The starting design is a nanobody that lies across several strands of a cadherin domain from human protocadherin gamma-A1. Every structure and binding effect described here is a computational prediction, with no experimental measurement behind it.

Target sequence: TQAQYHINVPENVPLGTQLLMVNATDPDEGANGEVTYSFHNVDHRVAQIFRLDSYTGEISNKEPLDFEEYKMYSMEVQAQDGAGLMAKVKVLIKVLDVNDNAPEV

Starting binder: QVQLVESGGGLVQPGGSLRLSCAASGSSFSVYSEGWYRQAPGEQRESVASMFNGKHIRYADSVKGRFTISRDNAKNTVALQMNSLKPEDTAVYYCHAIILEDGIYNFYWGQGTQVTVSS

Backbone model:
């Protein structure tokens, strides 16, 4: 069964915030440490905003999140082992609106 | 709901040590990720240490070898042991956690605790 990750993230998280460490492998086959992770068929904007560590599966933000720009990001992460076997996981990142008058002080 | 509260900050001389602690309170929950961020005046918040699922620990290069993240499951706390402190480590330190609640991961962080390294 394909795993899915759903995370709620406040829009004011700092740059480089570590959001998820995905595991896209089938439990029956798998150690995470032997796979390579990549985005699969993602929108250009998603690839600009999020960084995916190909060795660990860590997702972090490279740009500020902006609730007014996107309320939600959807992407697919692929894991491929040395034998060429592939697994996929879906990731949904919901951006939470911080109060329009959010304290910045 | 979950609340995170930091403690252990303060004033310390260069070369000294501090141990920060972060207590999570609230209903029963399953911690997915935990870690520490810091923010110096006029700077963006930066990651200091993180631990995912108790298996993957990462430190910022600037603190590697000096800081250690650990978890006390009996107290439901996460700690940051900070040794060989430098003036550059002066910042407000925030703990954070990502917690799985009803199949959804939620991001939490605390109010911060001040660490000042000065003679």
């Amino acid at each position: 069964t394909q795993a899915q990750y759903h995370i709620n993230v406040p829009e004011n998280v700092p740059l480089g915030t570590q959001l998820l460490m995905v595991n896209a492998t089938d439990p029956d086959e798998g150690a995470n440490g032997e796979v390579t992770y990549s985005f699969h068929n993602v929108d250009h904007r998603v690839a600009q905003i999020f960084r995916l560590d190909s060795y660990t599966g860590e997702i972090s933000n490279k740009e500020p999140l902006d609730f007014e720009e996107y309320k939600m990001y959807s992407m697919e992460v692929q894991a491929q082992d040395g034998a060429g076997l592939m697994a996929k996981v879906k990731v949904l990142i919901k951006v939470l609106d911080v109060n329009d008058n959010a304290p910045e002080v | 709901q979950v609340q995170l509260v930091e403690s252990g900050g303060g004033l310390v001389q260069p070369g000294g040590s501090l141990r920060l602690s972060c207590a999570a309170s609230g209903s029963s929950f399953s911690v997915y990720s935990e870690g520490w961020y810091r923010q110096a005046p006029g700077e963006q918040r930066e990651s200091v240490a993180s631990m995912f699922n108790g298996k993957h620990i990462r430190y910022a290069d600037s603190v590697k070898g000096r800081f250690t993240i650990s978890r006390d499951n009996a107290k439901n706390t996460v700690a940051l042991q900070m040794n060989s402190l430098k003036p550059e480590d002066t910042a407000v330190y925030y703990c954070h956690a990502i917690i799985l609640e009803d199949g959804i991961y939620n991001f939490y962080w605390g109010q911060g605790t001040q660490v000042t390294v000065s003679s």

Residues are numbered sequentially along each chain, not by an antibody scheme. In the binder's CDR3 loop, Tyr105 forms backbone hydrogen bonds with target His6 and Asn8 and rests against target Tyr5, Ile7 and Leu20. Binder Ile98 touches target Ile7 and Leu19, while binder Phe107 covers target Pro10, Val13 and Thr17. CDR1 and CDR2 meet the target's Gln18 to Met21 stretch, and binder Arg58 forms a salt bridge with target Glu58.

Each step makes substitutions in the parent, the best binder so far, and is compared with it. Substitutions carry forward only when the variant ranks higher.

What happens on changing Arg58 to Asn and Tyr105 to Asp? Predicted binding is far weaker. No reliable pose emerges, so the explanation rests on the old contacts: Asn lacks the charge that pairs with target Glu58, and Asp puts a charge where a ring meets largely nonpolar side chains. Either could be responsible.

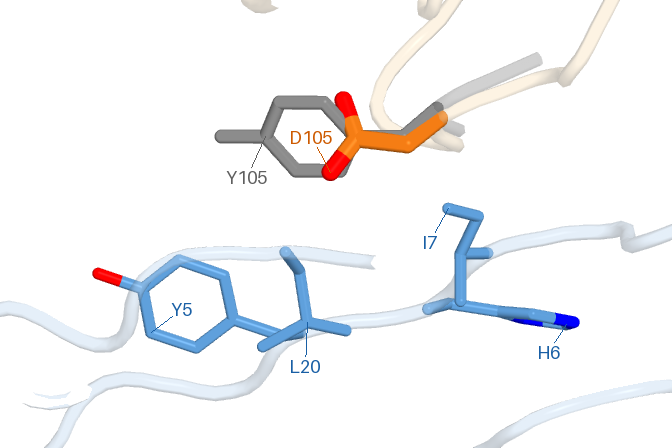
Tyr105 to Asp near target Tyr5, Ile7 and Leu20, with the old side chain gray, the new one orange and target residues blue. Throughout, dashed lines are the polar contacts of just the one model drawn; a bond that most other predictions lack is treated as absent in the text.

How does the parent respond to Arg58 to Leu, Ile98 to Tyr and Tyr105 to His? The variant ranks far lower and cannot be placed with confidence. Losing the salt bridge, crowding target Ile7 and Leu19, and shrinking the ring at 105 are all plausible causes.

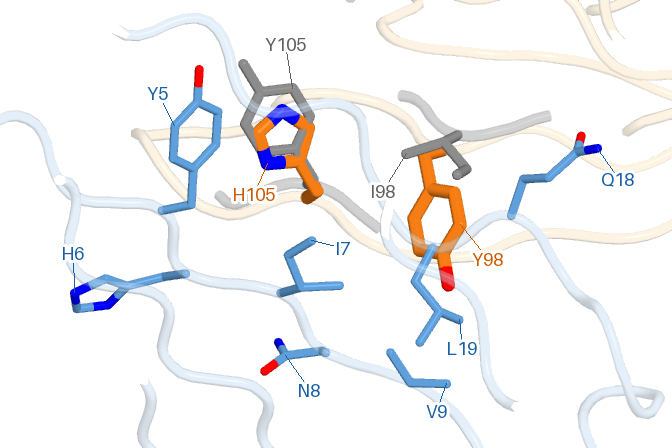
Tyr105 to His and Ile98 to Tyr near target Tyr5, Ile7 and Leu19.

What follows from Ser33 to Lys with Glu34 to Ser? The pair is predicted to boost binding, and both enter the parent. Ser33 has no steady target contact, whereas the longer Lys hydrogen-bonds to the backbone of target Gln18, a likely source of the gain. Position 34 makes no steady contact either way, though an indirect effect is possible.

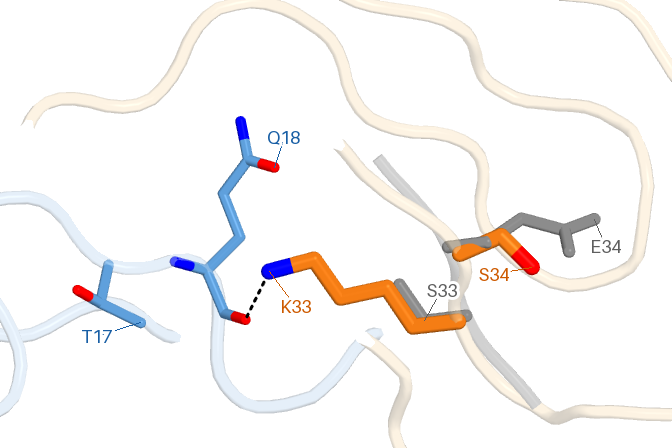
Ser33 to Lys and Glu34 to Ser beside target Thr17 and Gln18.

What does Tyr32 to Trp do? Predicted binding is weaker. Tyr lies against target Leu20 and hydrogen-bonds to the backbone of target Met21. Trp touches Met21 but loses both original interactions, suggesting that its larger ring system fits this spot less well.

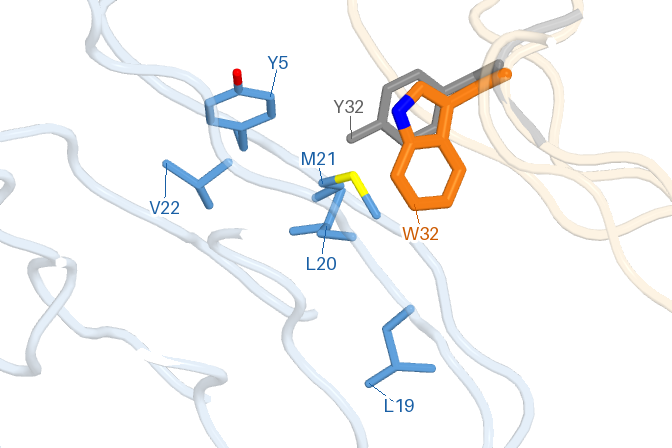
Tyr32 to Trp beside target Leu20 and Met21.

How does Arg58 to Leu fare alone? It ranks lower. Arg leans on target Gln18 and pairs with target Glu58, while Leu touches target Met21 instead. The new nonpolar contact apparently does not repay the loss of those interactions.

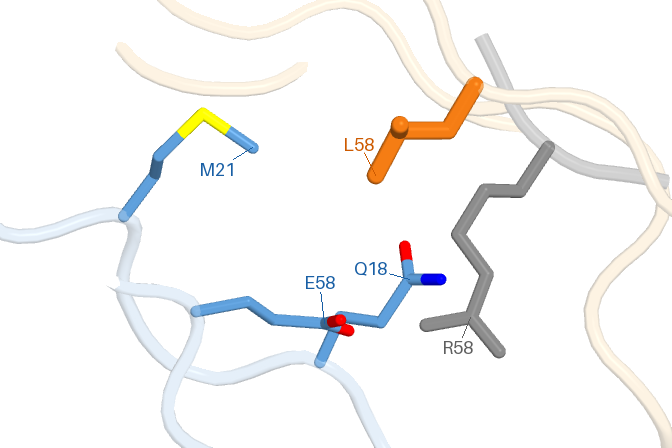
Arg58 to Leu among target Gln18, Met21 and Glu58.

What comes of combining Tyr32 to Ile, Ile98 to Phe and Phe107 to Ser? This step is predicted to diminish binding greatly, and yields no dependable pose. In the parent, Phe107 spans target Ile7, Val9, Pro10, Val13, Thr17 and Leu19. A small polar Ser probably cannot cover that patch, although the other substitutions may also contribute.

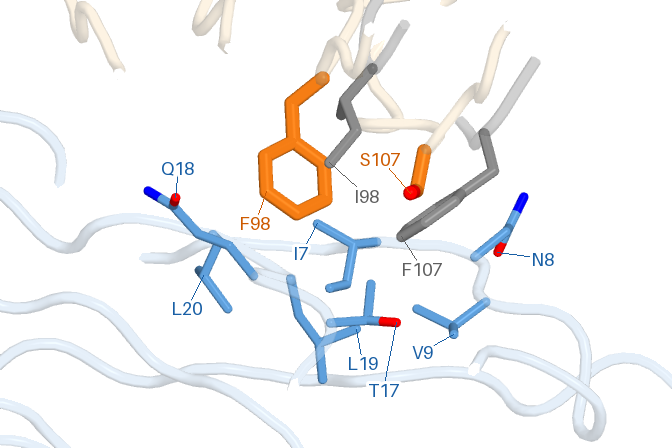
Phe107 to Ser and Ile98 to Phe near target Ile7, Val9 and Leu19.

Where does a variant with Lys33 to Arg, Lys55 to His and Ile99 to Leu rank? It is about level with the parent, which stays. Arg33 hydrogen-bonds to target Gln18 and adds a salt bridge with target Glu58, while positions 55 and 99 still lack steady contacts. Binder Phe52 loses packing as CDR3 gains contacts, so the effects may cancel.

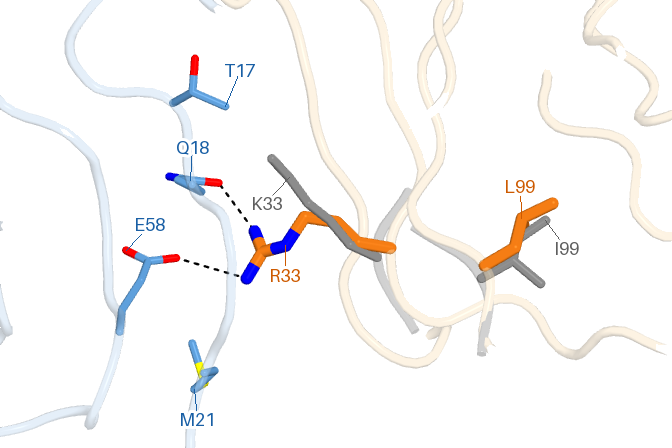
Lys33 to Arg and Ile99 to Leu, with target Gln18 and Glu58.

What is the effect of His56 to Met plus Ile104 to His? Predicted binding is weaker. The new residues keep their respective partners, target Met21 and His6, so the direct contacts do not explain the result. Contacts shift elsewhere, including binder Arg58 leaving target Gln18, but the cause remains unclear.

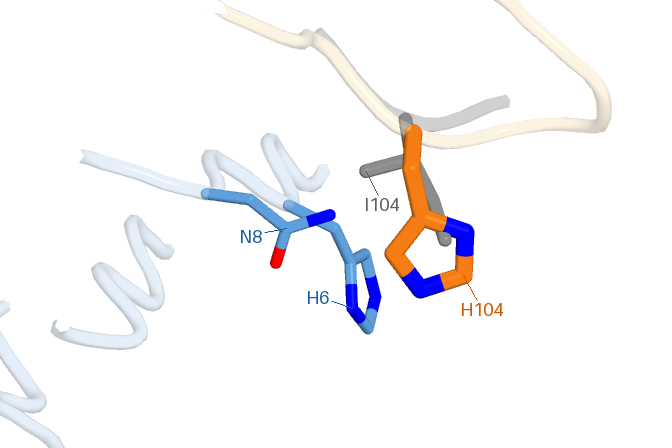
Ile104 to His beside target His6 and Asn8.

How does Ser50 to Thr compare with the parent? It ranks higher and is carried forward. Both side chains hydrogen-bond to target Gln18 from CDR2. The added methyl group may steady the hydroxyl, though no new contact accounts for the gain.

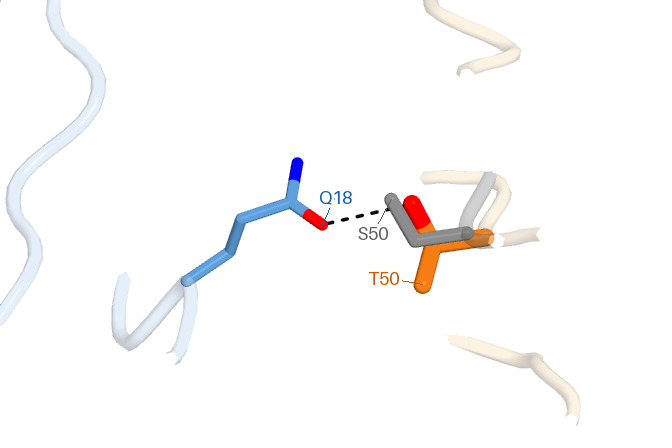
Ser50 to Thr beside target Gln18.

What results from Arg58 to Pro, Ile98 to Val and Asn106 to His? Predicted binding is much weaker. Pro gives up the salt bridge, the shorter Val only grazes target Ile7 and leaves target Leu19, and His merely brushes target Asn8 where Asn forms a hydrogen bond. The cost may be shared among these losses.

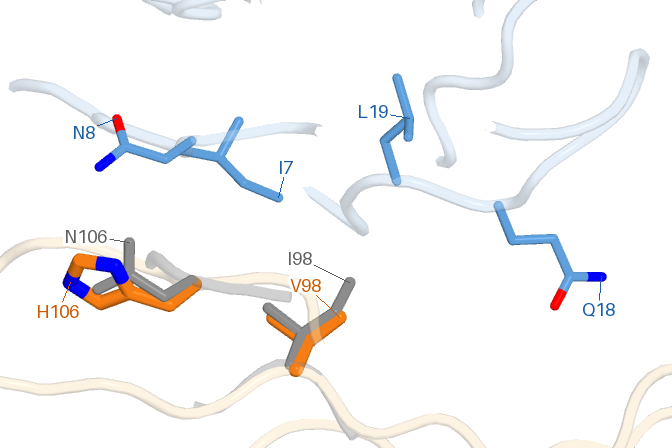
Ile98 to Val and Asn106 to His near target Ile7, Asn8 and Leu19.

What if a step combines Tyr32 to Trp, Lys33 to Asn and Tyr105 to Trp? The variant ranks far lower. Asn33 keeps the bond to the target's Gln18 backbone, but Trp32 leaves target Leu20 and Met21 for target Tyr5. Trp105 retains its backbone bonds yet loses target Tyr5 and Leu20, so poorer ring packing is a reasonable suspect.

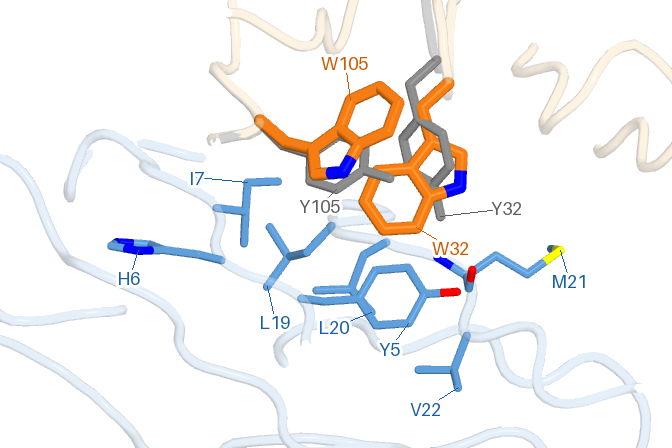
Tyr105 to Trp and Tyr32 to Trp around target Tyr5, Leu20 and Met21.

What does Phe107 to Tyr bring? It is predicted to diminish binding sharply. The ring still touches target Val9, Pro10, Val13 and Thr17, but no longer target Ile7 or Leu19. As the only addition is a hydroxyl, this largely nonpolar patch seems to accommodate its polarity or bulk poorly.

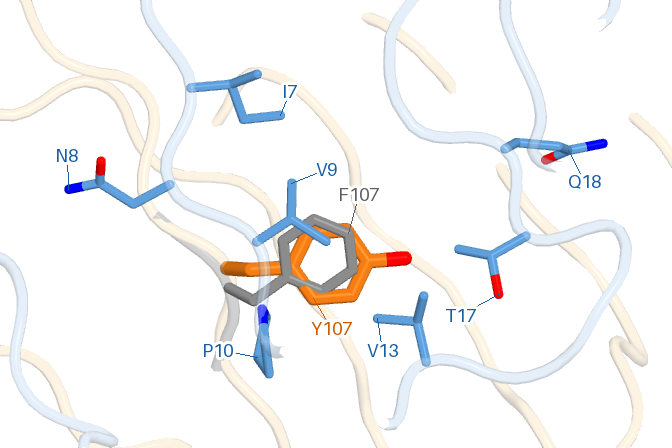
Phe107 to Tyr among target Ile7, Val9, Pro10 and Val13.

How do Tyr32 to Asp and Lys33 to Gly fare together? Predicted binding is far weaker. Neither new residue holds a steady contact, so CDR1 loses its packing against target Leu20 and its bonds to the target backbone at Gln18 and Met21. Both replacements probably lack the necessary reach.

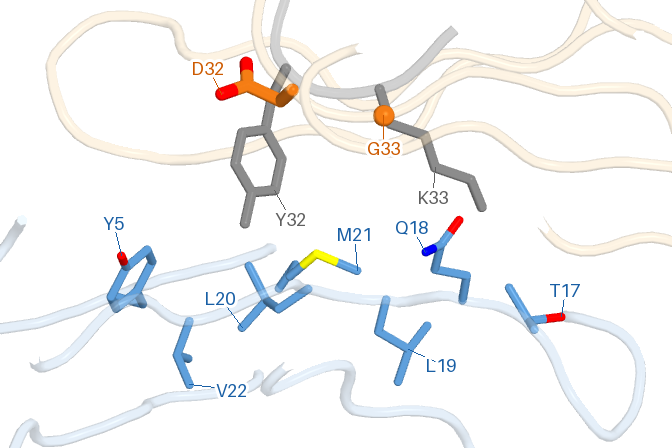
Tyr32 to Asp and Lys33 to Gly near target Gln18, Leu20 and Met21.

What about Lys33 to Thr by itself? It ranks much lower. The bond to the target's Gln18 backbone disappears, and binder Phe52, Arg58 and Phe107 each lose some packing. Thr can form hydrogen bonds but appears too short to make this one.

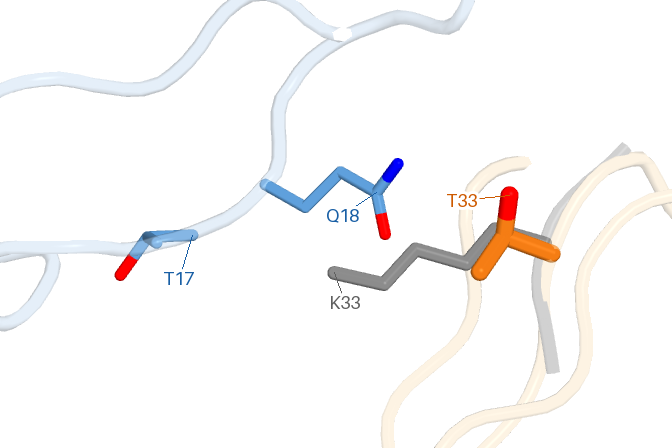
Lys33 to Thr beside target Thr17 and Gln18.

What happens with Val31 to Ile, Tyr32 to His and Gly54 to Glu? Predicted binding is stronger, and all three join the parent. His32 preserves Tyr's contact with target Leu20 and its bond to the target's Met21 backbone, and also nestles against Met21. Positions 31 and 54 make no steady contact before or after, while binder Lys33, Phe52 and His56 gain packing. The compact ring may help, but its share is not isolated.

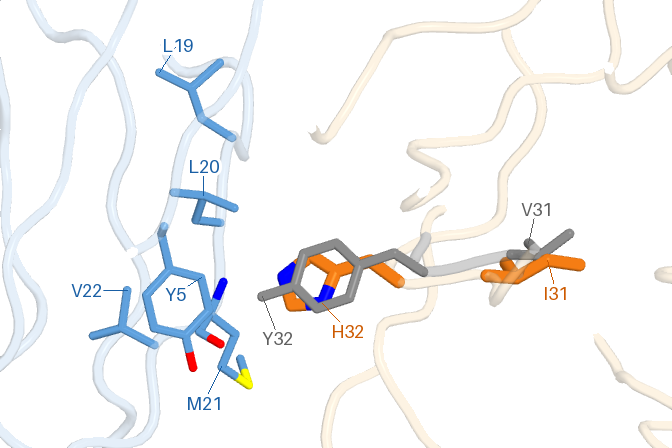
Tyr32 to His and Val31 to Ile near target Leu20 and Met21.

Where do Arg58 to Phe and Tyr105 to Trp leave the design? It ranks far lower. Phe58 touches target Gln18 and Met21 but cannot form the salt bridge. Trp105 again keeps its backbone bonds and target Ile7 while losing target Tyr5 and Leu20. Both losses plausibly matter.

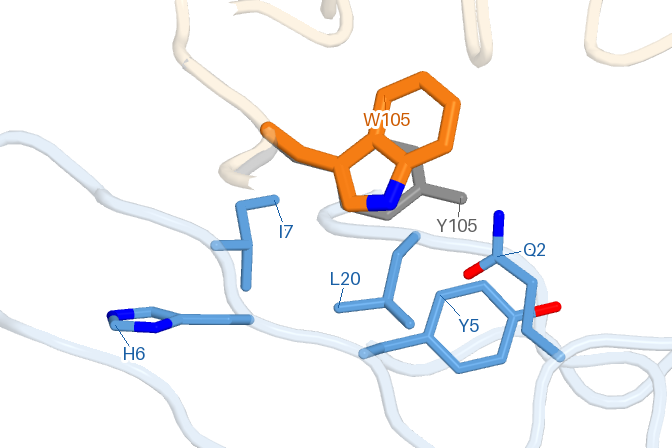
Tyr105 to Trp near target Tyr5, Ile7 and Leu20.

What does Lys33 to Ser, a return to the starting residue, do? It is predicted to diminish binding greatly. Ser loses both the packing and the backbone bond at target Gln18, and binder Thr50 loses its hydrogen bond there too. With Ser34 unchanged, this supports the inference that Lys33 matters in its own right.

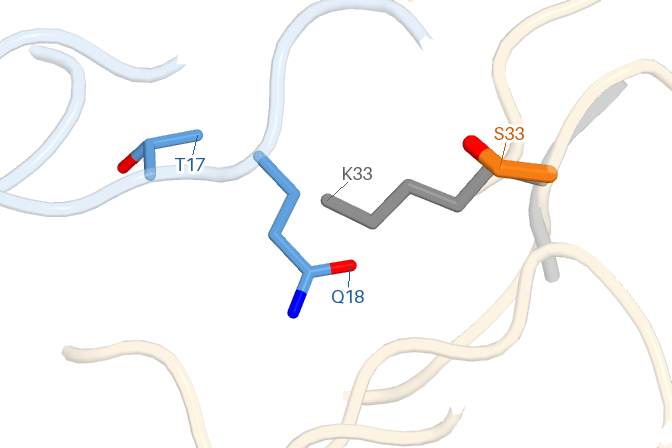
Lys33 to Ser beside target Thr17 and Gln18.

What is the outcome of Phe52 to Lys, Ile104 to Pro and Tyr105 to His? Predicted binding is far weaker, with no trustworthy pose to inspect. Lys removes a ring that contacts target Gln18, Leu20, Met21 and Glu58, Pro may distort the backbone pairing near target His6, and His offers less surface than Tyr. Their effects cannot be separated.

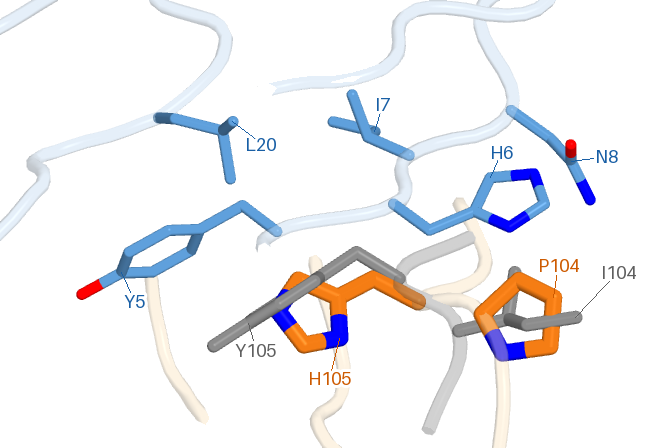
Tyr105 to His and Ile104 to Pro, laid onto the parent's pose, near target Tyr5, His6 and Ile7.

The best design overall carries Val31 to Ile, Tyr32 to His, Ser33 to Lys, Glu34 to Ser, Ser50 to Thr and Gly54 to Glu. It ranks far higher than the start, and its interface is predicted with confidence.

Final binder: QVQLVESGGGLVQPGGSLRLSCAASGSSFSIHKSGWYRQAPGEQRESVATMFNEKHIRYADSVKGRFTISRDNAKNTVALQMNSLKPEDTAVYYCHAIILEDGIYNFYWGQGTQVTVSS

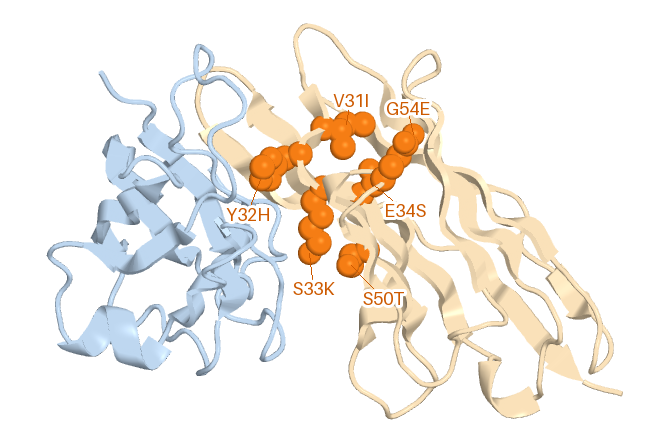
The whole final complex, with the target pale blue, the binder pale orange and side chains that differ from the start as orange spheres.

Against this target, the predictions favor a CDR3 that pairs its backbone with target His6 and Asn8 and covers the nonpolar surface alongside. Phe107 has the clearest support, since even Tyr is costly there. Tyr105 and Ile98 also look worth keeping, though they change only in company with other substitutions.

Around target Gln18, the predictions favor polar binder residues: a long, positively charged hydrogen-bond donor at 33 (Lys, or possibly Arg), Thr at 50, and Arg at 58 to pair with target Glu58. Beside target Leu20 and Met21, they favor keeping binder Phe52 and placing His or Tyr at 32, where the ring can both pack and bond to the target backbone. They disfavor short side chains such as Ser or Thr at 33, Trp at 32, loss of the positive charge at 58, and a hydroxyl at 107.